Student: An arginine sits on a loop of this site, with prolines and phenylalanines close by. The target is a type II toxin-antitoxin PemK/MazF family toxin from Jiangella, and the binder is a nanobody.

The target sequence: MNPGELWSLEDGNTRLVLSHPTYNASKANLVVTCPVVREPRSFQPFAVPISNGHVLADRLMTHPRHWLIEQRGELTDAELAAVHEHLSFLLDL

The starting nanobody: QVQLQESGGGLVQPGGSLRLSCAASGFTFSDNFMMWVRQAPEKGLEWVSTIIGRGNRAYYKDSVKGRFTVSRDNAKNTLYLQMNSLKPEDAAQYYCAKIDEGGYGDYGYDFSRGQGTQVTVSS

Structure prediction before any mutation:
């Protein structure tokens, strides 16, 4: 499970994995993700467009890894870089 | 009522400069981080820059670092974007934006923006 991967929850919602692979593989059973939605509201600067929807880059959540049940794809390097640009502001990096 | 009005766009040659302004009213400007975002034809909305309320810290999309400078004058309720070394890929409608109170949920938050100002870069 790697950063940039798109995974589904049991309810069908999609999450973008952001946490480091070593953290994701740990016995903590935790990951850090953002939600992915199909259609954002008409003007949402934190919504990063991707091929199949939008990443809400400011809606970080730490949750149990096992909530992620099926990989649905992954972001391109450019798409993930765009998400990271928002995180630079959000996290003062 | 939150109002944002962008100005200062225009036609410029590659390598040229423009200074955008955004006049703000209807909220406590200095309490709000402000954003510049842009949209080119057939593309999604793209974040450009963010500046915090005090104005002493700014963040940039990697492709504009070193060329664009965001600033604010809290006494005049005005946000600025100085754009230097403009490239054809910078051509877009530019909006200033702030996050709004209310409309909160995991997927439901609102932003205010103005009508935008057009930046065109052509030889």
């Amino acid at each position: 499970m790697n950063p940039g991967e798109l995974w589904s929850l049991e309810d069908g919602n999609t999450r973008l994995v952001l946490s480091h692979p070593t953290y994701n593989a740990s016995k903590a059973n935790l990951v850090v993700t953002c939600p992915v939605v199909r259609e954002p509201r008409s003007f949402q600067p934190f919504a990063v467009p991707i091929s199949n929807g939008h990443v809400l880059a400011d809606r970080l959540m730490t949750h149990p890894r096992h909530w992620l049940i099926e990989q649905r794809g992954e972001l391109t390097d450019a798409e993930l870089a765009a998400v990271h640009e928002h995180l630079s502001f959000l996290l003062d990096l | 009522q939150v109002q944002l009005q962008e100005s200062g766009g225009g036609l410029v040659q590659p390598g040229g400069s423009l200074r955008l302004s955004c006049a703000a009213s209807g909220f406590t400007f200095s309490d709000n981080f402000m954003m510049w975002v842009r949209q080119a034809p057939e593309k999604g909305l793209e974040w450009v820059s963010t500046i915090i309320g005090r104005g002493n810290r700014a963040y940039y999309k990697d492709s504009v670092k070193g060329r664009f400078t965001v600033s604010r004058d809290n006494a005049k309720n005005t946000l600025y974007l100085q754009m230097n070394s403009l490239k054809p890929e910078d051509a877009a409608q530019y909006y200033c934006a702030k996050i709004d109170e209310g409309g909160y949920g995991d997927y439901g938050y609102d932003f205010s923006r103005g009508q935008g100002t057009q930046v065109t870069v052509s030889s």

Tutor: Every structure and binding outcome here is computed rather than measured. Numbering runs sequentially along each chain, not by an antibody scheme. Each candidate is compared with the parent sequence, the best design so far, and all substitutions are in the binder.

Student: Do Y59F, D106W and Y109W together make the association less stable?

Tutor: Yes, it is predicted to be less stable. CDR2 loses a hydroxyl, while CDR3 loses a charge and gains two bulky indoles. Neither this candidate nor the start has a reliable pose, so contacts cannot explain the decline.

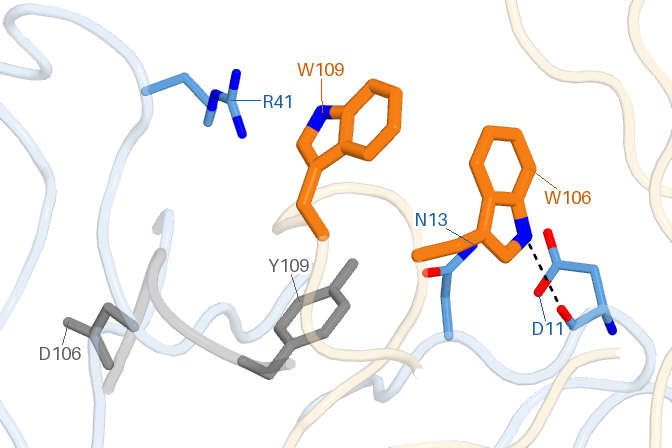
Y109W and D106W near target Asp11, Asn13 and Arg41, with the parent overlaid on the new pose, old side chains gray, new ones orange and target residues blue. Throughout, dashed lines are the polar contacts of just the one model drawn; the text goes by what most predictions agree on, which may be fewer bonds.

Student: Would G105Y make the nanobody better or worse at binding?

Tutor: Worse, by prediction. A large ring replaces a flexible glycine and may restrict CDR3, though neither version docks convincingly enough to tell.

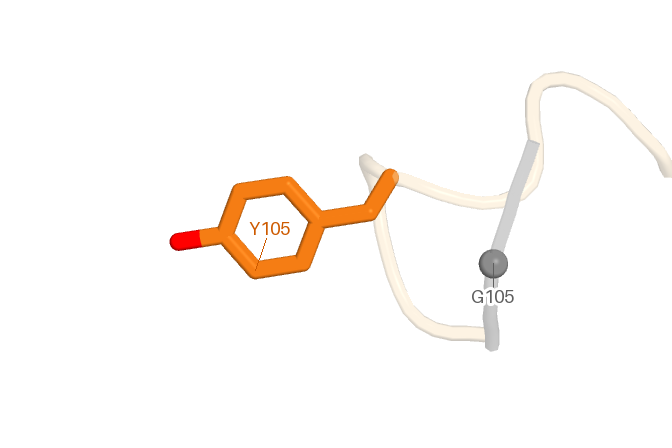
G105Y, with the parent overlaid on the new pose and no target residue near enough to draw.

Student: Would Y109L help or hurt the interaction?

Tutor: It is expected to hurt. Leucine keeps this CDR3 position hydrophobic but gives up the ring and hydroxyl. The placement stays uncertain, so no lost contact can be named.

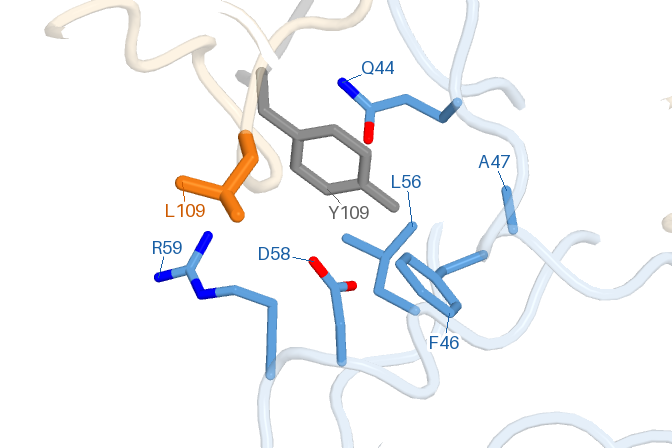
Y109L with target Gln44, Phe46, Asp58 and Arg59.

Student: After Y109F, does it bind more or less avidly?

Tutor: Less avidly, the prediction suggests. Only the hydroxyl goes, and since leucine lacks it too, that group may matter. There is still no dependable pose to confirm this, and the start remains the parent sequence.

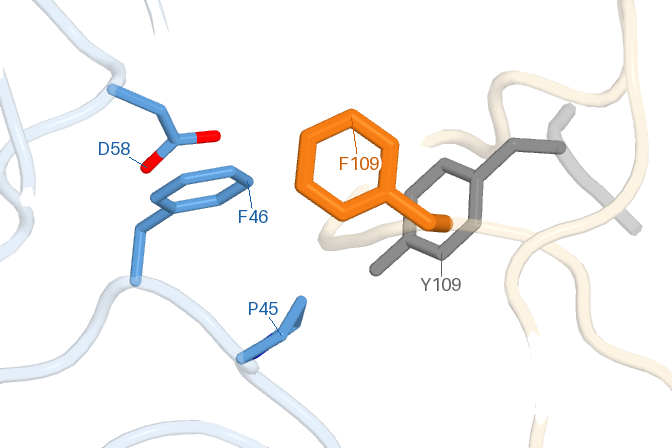
Y109F near target Pro45, Phe46 and Asp58, with the parent overlaid on the new pose.

Student: How would you characterise the combined effect of G103D, G105D and Y107F?

Tutor: Very favourable: predicted binding improves greatly, and all three are carried forward. A credible pose appears, with a backbone hydrogen bond between binder Phe107 and target Arg59. Neither new aspartate holds a steady contact. They might limit the flexibility of CDR3 or suit the site's arginines electrostatically, but no single substitution can take the credit.

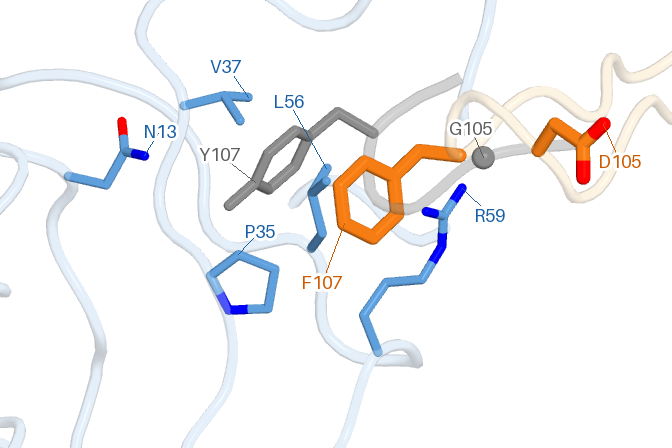
Y107F and G105D with target Val37, Leu56 and Arg59.

Student: Does D106E retain, exceed or fall short of this new parent's binding?

Tutor: It far exceeds it in the prediction, and joins the parent sequence. Binder Asp106 forms a salt bridge with target Arg41, whereas the longer glutamate only grazes target Val37, Leu56 and Arg59. The gains lie elsewhere: binder Asp103 acquires a backbone hydrogen bond to Arg41, and framework Leu45 settles against target Gln44 and Pro45. Perhaps giving up one salt bridge lets the whole nanobody sit better.

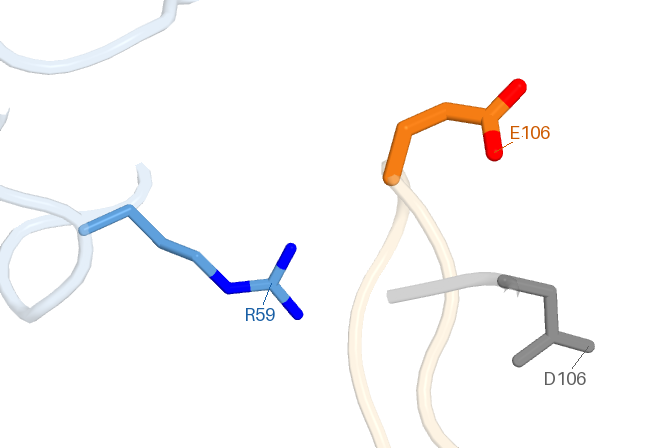
D106E near target Arg59, with the parent overlaid on the new pose.

Student: Does D110Y destabilise the association?

Tutor: Yes, the modelled association is less stable. Asp110 in CDR3 makes a salt bridge with target Arg41. Tyrosine still hydrogen bonds to that arginine and lies against it, but carries no charge. Binder Asp103 also loses its bond to Arg41, and a new contact between binder Tyr109 and target Arg59 apparently does not compensate.

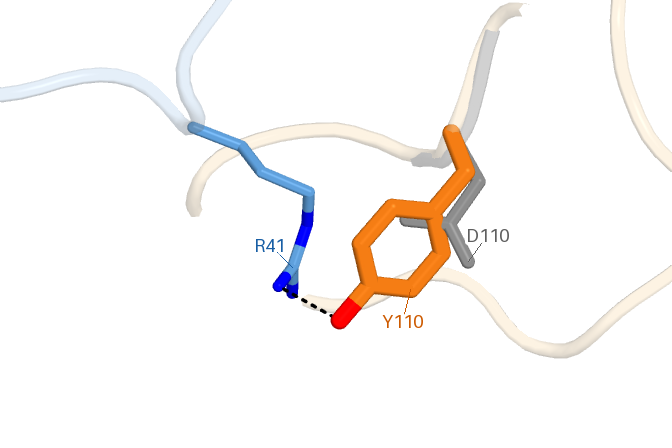
D110Y with target Arg41.

Student: Would F33W, I52V and F107W make it a worse binder or a better one?

Tutor: Far worse, as computed, with no trustworthy pose. In the parent, Phe33 of CDR1 rests on target Phe89, which Ile52 of CDR2 just brushes. Binder Phe107 fits against target Val37 and Pro40, its backbone bonded to that of Arg41. Tryptophans may be too large for these places, but their effects cannot be separated from the valine's.

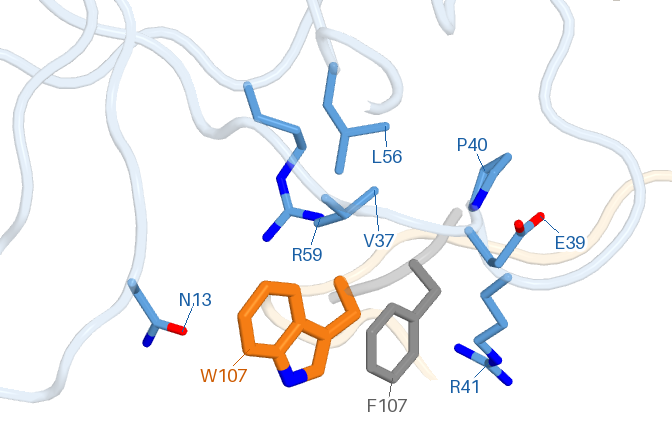
F107W with target Val37, Pro40, Arg41 and Leu56.

Student: Do M35Y, G108E and D110Y help or hurt?

Tutor: They hurt badly in the model, which no longer places the binder reliably. The parent has Met35 of CDR1 against target Pro45, a backbone hydrogen bond from Gly108 to target Arg59, and the Asp110 salt bridge. D110Y is already unfavourable alone, and added bulk at the other positions may deepen the loss.

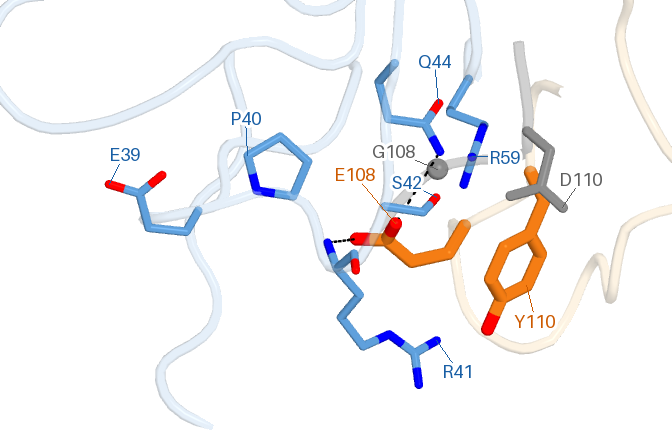
G108E and D110Y with target Glu39, Arg41, Gln44 and Arg59.

Student: With R57Y, Y59H and E106W, is binding more or less avid?

Tutor: Much less avid, by prediction, and the pose becomes uncertain. The parent's CDR2 holds target Asp92 through a salt bridge from Arg57 and a hydrogen bond from Tyr59, whose ring also meets target Ser88 and Phe89. Removing the charge and shrinking the ring could undo that grip, although tryptophan at the lightly engaged position 106 may contribute too.

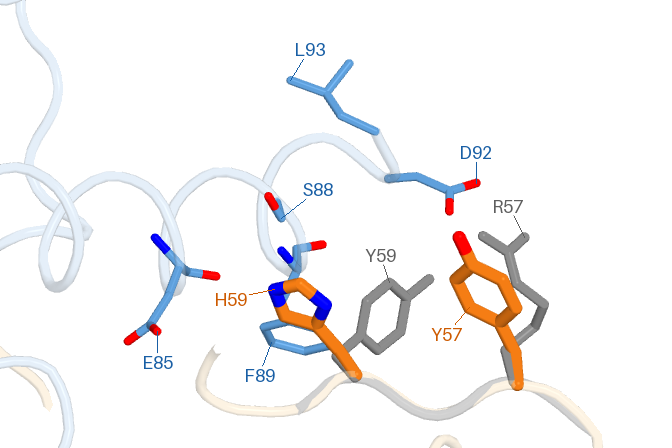
Y59H and R57Y near target Ser88, Phe89 and Asp92, with the candidate overlaid on the parent's pose.

Student: What is the effect of E101D, E106D and F107Y?

Tutor: Unfavourable: computed binding suffers. These CDR3 positions behave much as before, with 101 making no lasting contact, 106 skimming the surface and Tyr107 keeping the phenylalanine's contacts. Binder Asp110 gains packing against target Arg41, while binder Leu45 loses target Gln44. Such small shifts explain little, though the result agrees with the earlier preference for glutamate at 106.

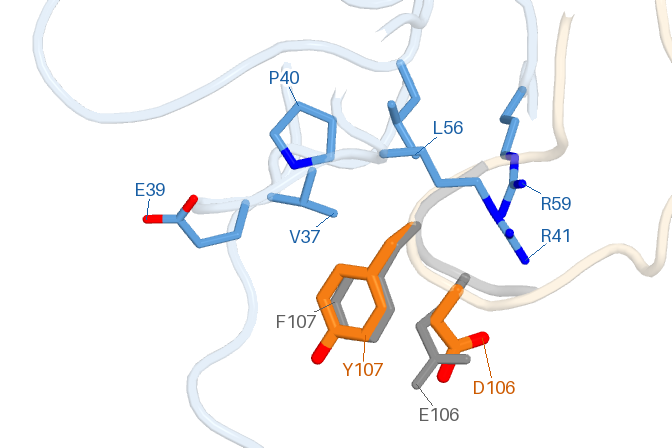
F107Y and E106D with target Val37, Pro40, Arg41 and Arg59.

Student: Does a candidate with A97F, E106W and Y109H match, exceed or fall short of the parent?

Tutor: Its predicted binding falls far short, without a settled pose. In the parent, little Ala97 at the base of CDR3 touches target Phe43, where another ring might not fit. Binder Tyr109 leans on target Phe46, hydrogen bonds to Asp58 and makes a backbone bond to Gln44. Histidine may not span those partners, but any of the substitutions could be responsible.

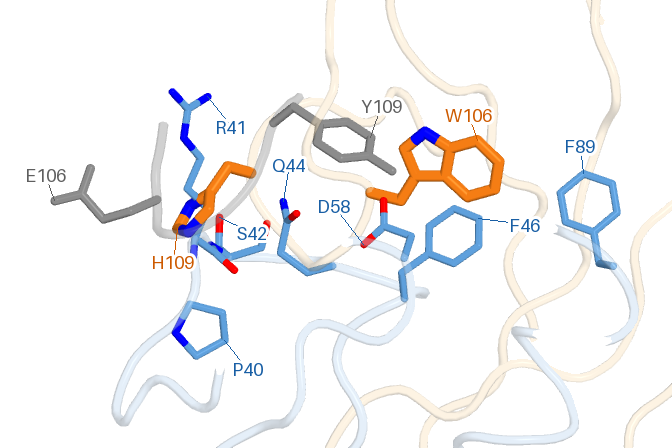
Y109H and E106W near target Arg41, Gln44, Phe46 and Asp58, with the candidate overlaid on the parent's pose.

Student: Is the association less stable with I52N, D100P and F107Y?

Tutor: Yes, it is predicted to be much less stable, and no clear docking emerges. Tyrosine at 107 can keep the parent's contacts, as we have seen, so suspicion falls on the others or the combination. Asparagine puts a polar group where binder Ile52 brushes target Phe89. Binder Asp100 has no steady target partner, but proline could distort the CDR3 backbone.

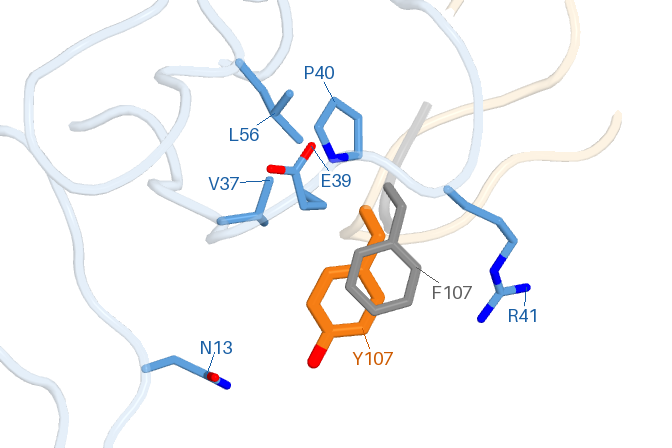
F107Y with target Val37, Pro40, Arg41 and Leu56.

Student: With G108Q alone, would the nanobody be a stronger binder or a weaker one?

Tutor: A far weaker one, according to the model. The glycine's backbone bond to target Arg59 disappears, and glutamine makes only glancing contact with target Arg41. Binder Asp103 loses its bond to Arg41, and binder Asp105 loses both a salt bridge to Arg41 and a backbone bond to Arg59. Glycine probably permits a loop shape that positions its neighbours.

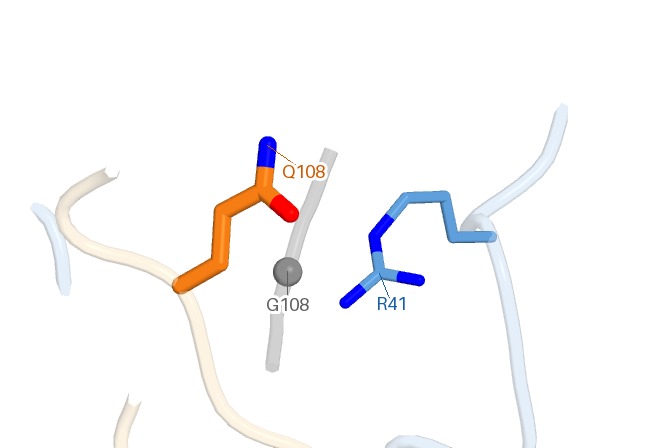
G108Q near target Arg41, with the parent overlaid on the new pose.

Student: Would D105T help or hurt?

Tutor: It is predicted to hurt greatly. Threonine preserves the backbone bond to target Arg59 but cannot replace the salt bridge with target Arg41, and binder Leu45 slips from target Gln44. This suggests that the negative charge at 105 matters in the present pose.

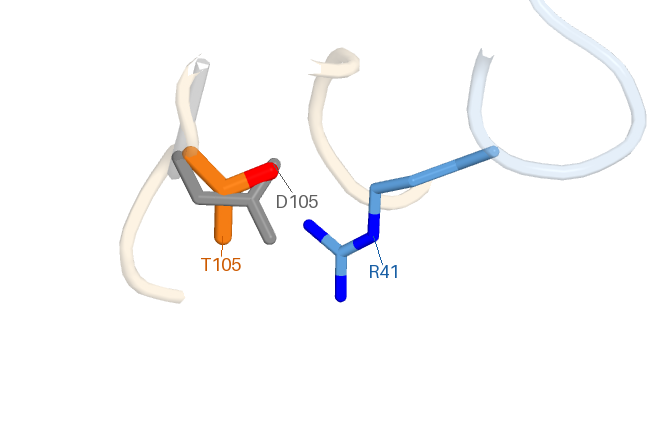
D105T with target Arg41.

Student: After F33Y, D103W and G108W, does it bind more or less avidly?

Tutor: Far less avidly in the prediction, with no convincing pose. Binder Phe33, which rests on target Phe89, gains a hydroxyl, while indoles replace Asp103 and Gly108, which make backbone bonds to target Arg41 and Arg59 respectively. The loss fits a need for glycine at 108, without isolating it.

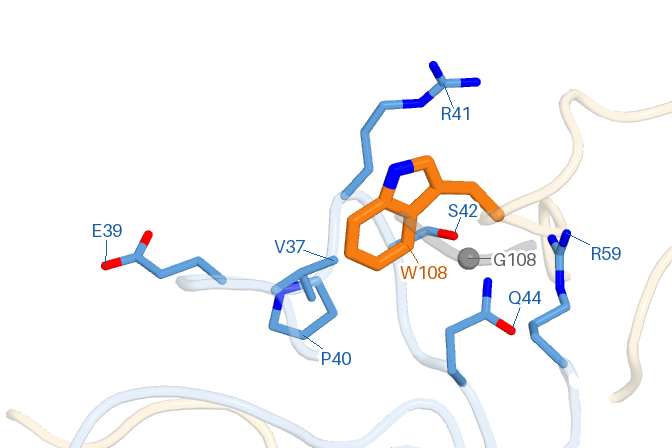
G108W with target Pro40, Arg41, Gln44 and Arg59.

Student: Which design ranks highest overall?

Tutor: The one carrying G103D, G105D, D106E and Y107F, with a confidently modelled interface and far better predicted binding than the start.

Its sequence: QVQLQESGGGLVQPGGSLRLSCAASGFTFSDNFMMWVRQAPEKGLEWVSTIIGRGNRAYYKDSVKGRFTVSRDNAKNTLYLQMNSLKPEDAAQYYCAKIDEGDYDEFGYDFSRGQGTQVTVSS

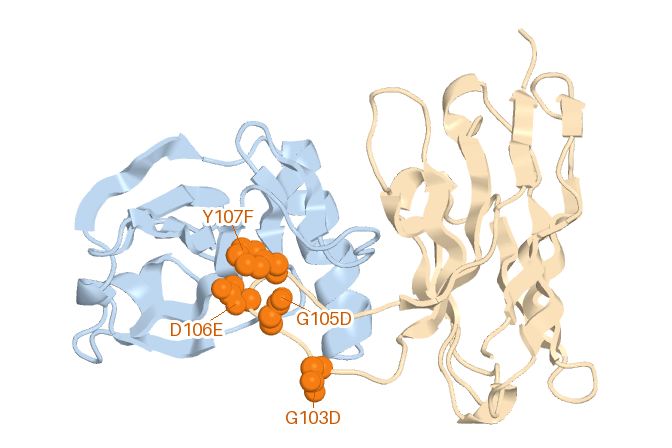
The whole complex, with the target pale blue, the binder pale orange and side chains that differ from the start as orange spheres.

Student: What does this target want from a binder?

Tutor: The predictions favour an acidic CDR3 around target Arg41, with salt bridges from Asp105 and Asp110, and backbone bonds from Asp103 and Phe107. They prefer glutamate to aspartate at 106, despite its light contact, along with glycine at 108 beside target Arg59 and tyrosine at 109 against target Phe46 and Asp58.

The modelled interface also covers target Phe43 and Pro45 with a largely hydrophobic binder surface, including Met35, Val37, Leu45, Tyr95, Ala97 and Phe111. On the target's helix, Phe89 meets binder Phe33 and Tyr59, and Glu85 meets binder Trp47 and Lys61, while nearby Asp92 pairs with binder Arg57. These suggest aromatic packing edged with positive charge, though none of those positions is varied alone.

The predictions argue against neutralising 105 or 110, adding a side chain at 108, or removing the hydroxyl at 109. Combinations that add bulky rings fare poorly too, even where the individual culprit is unknown.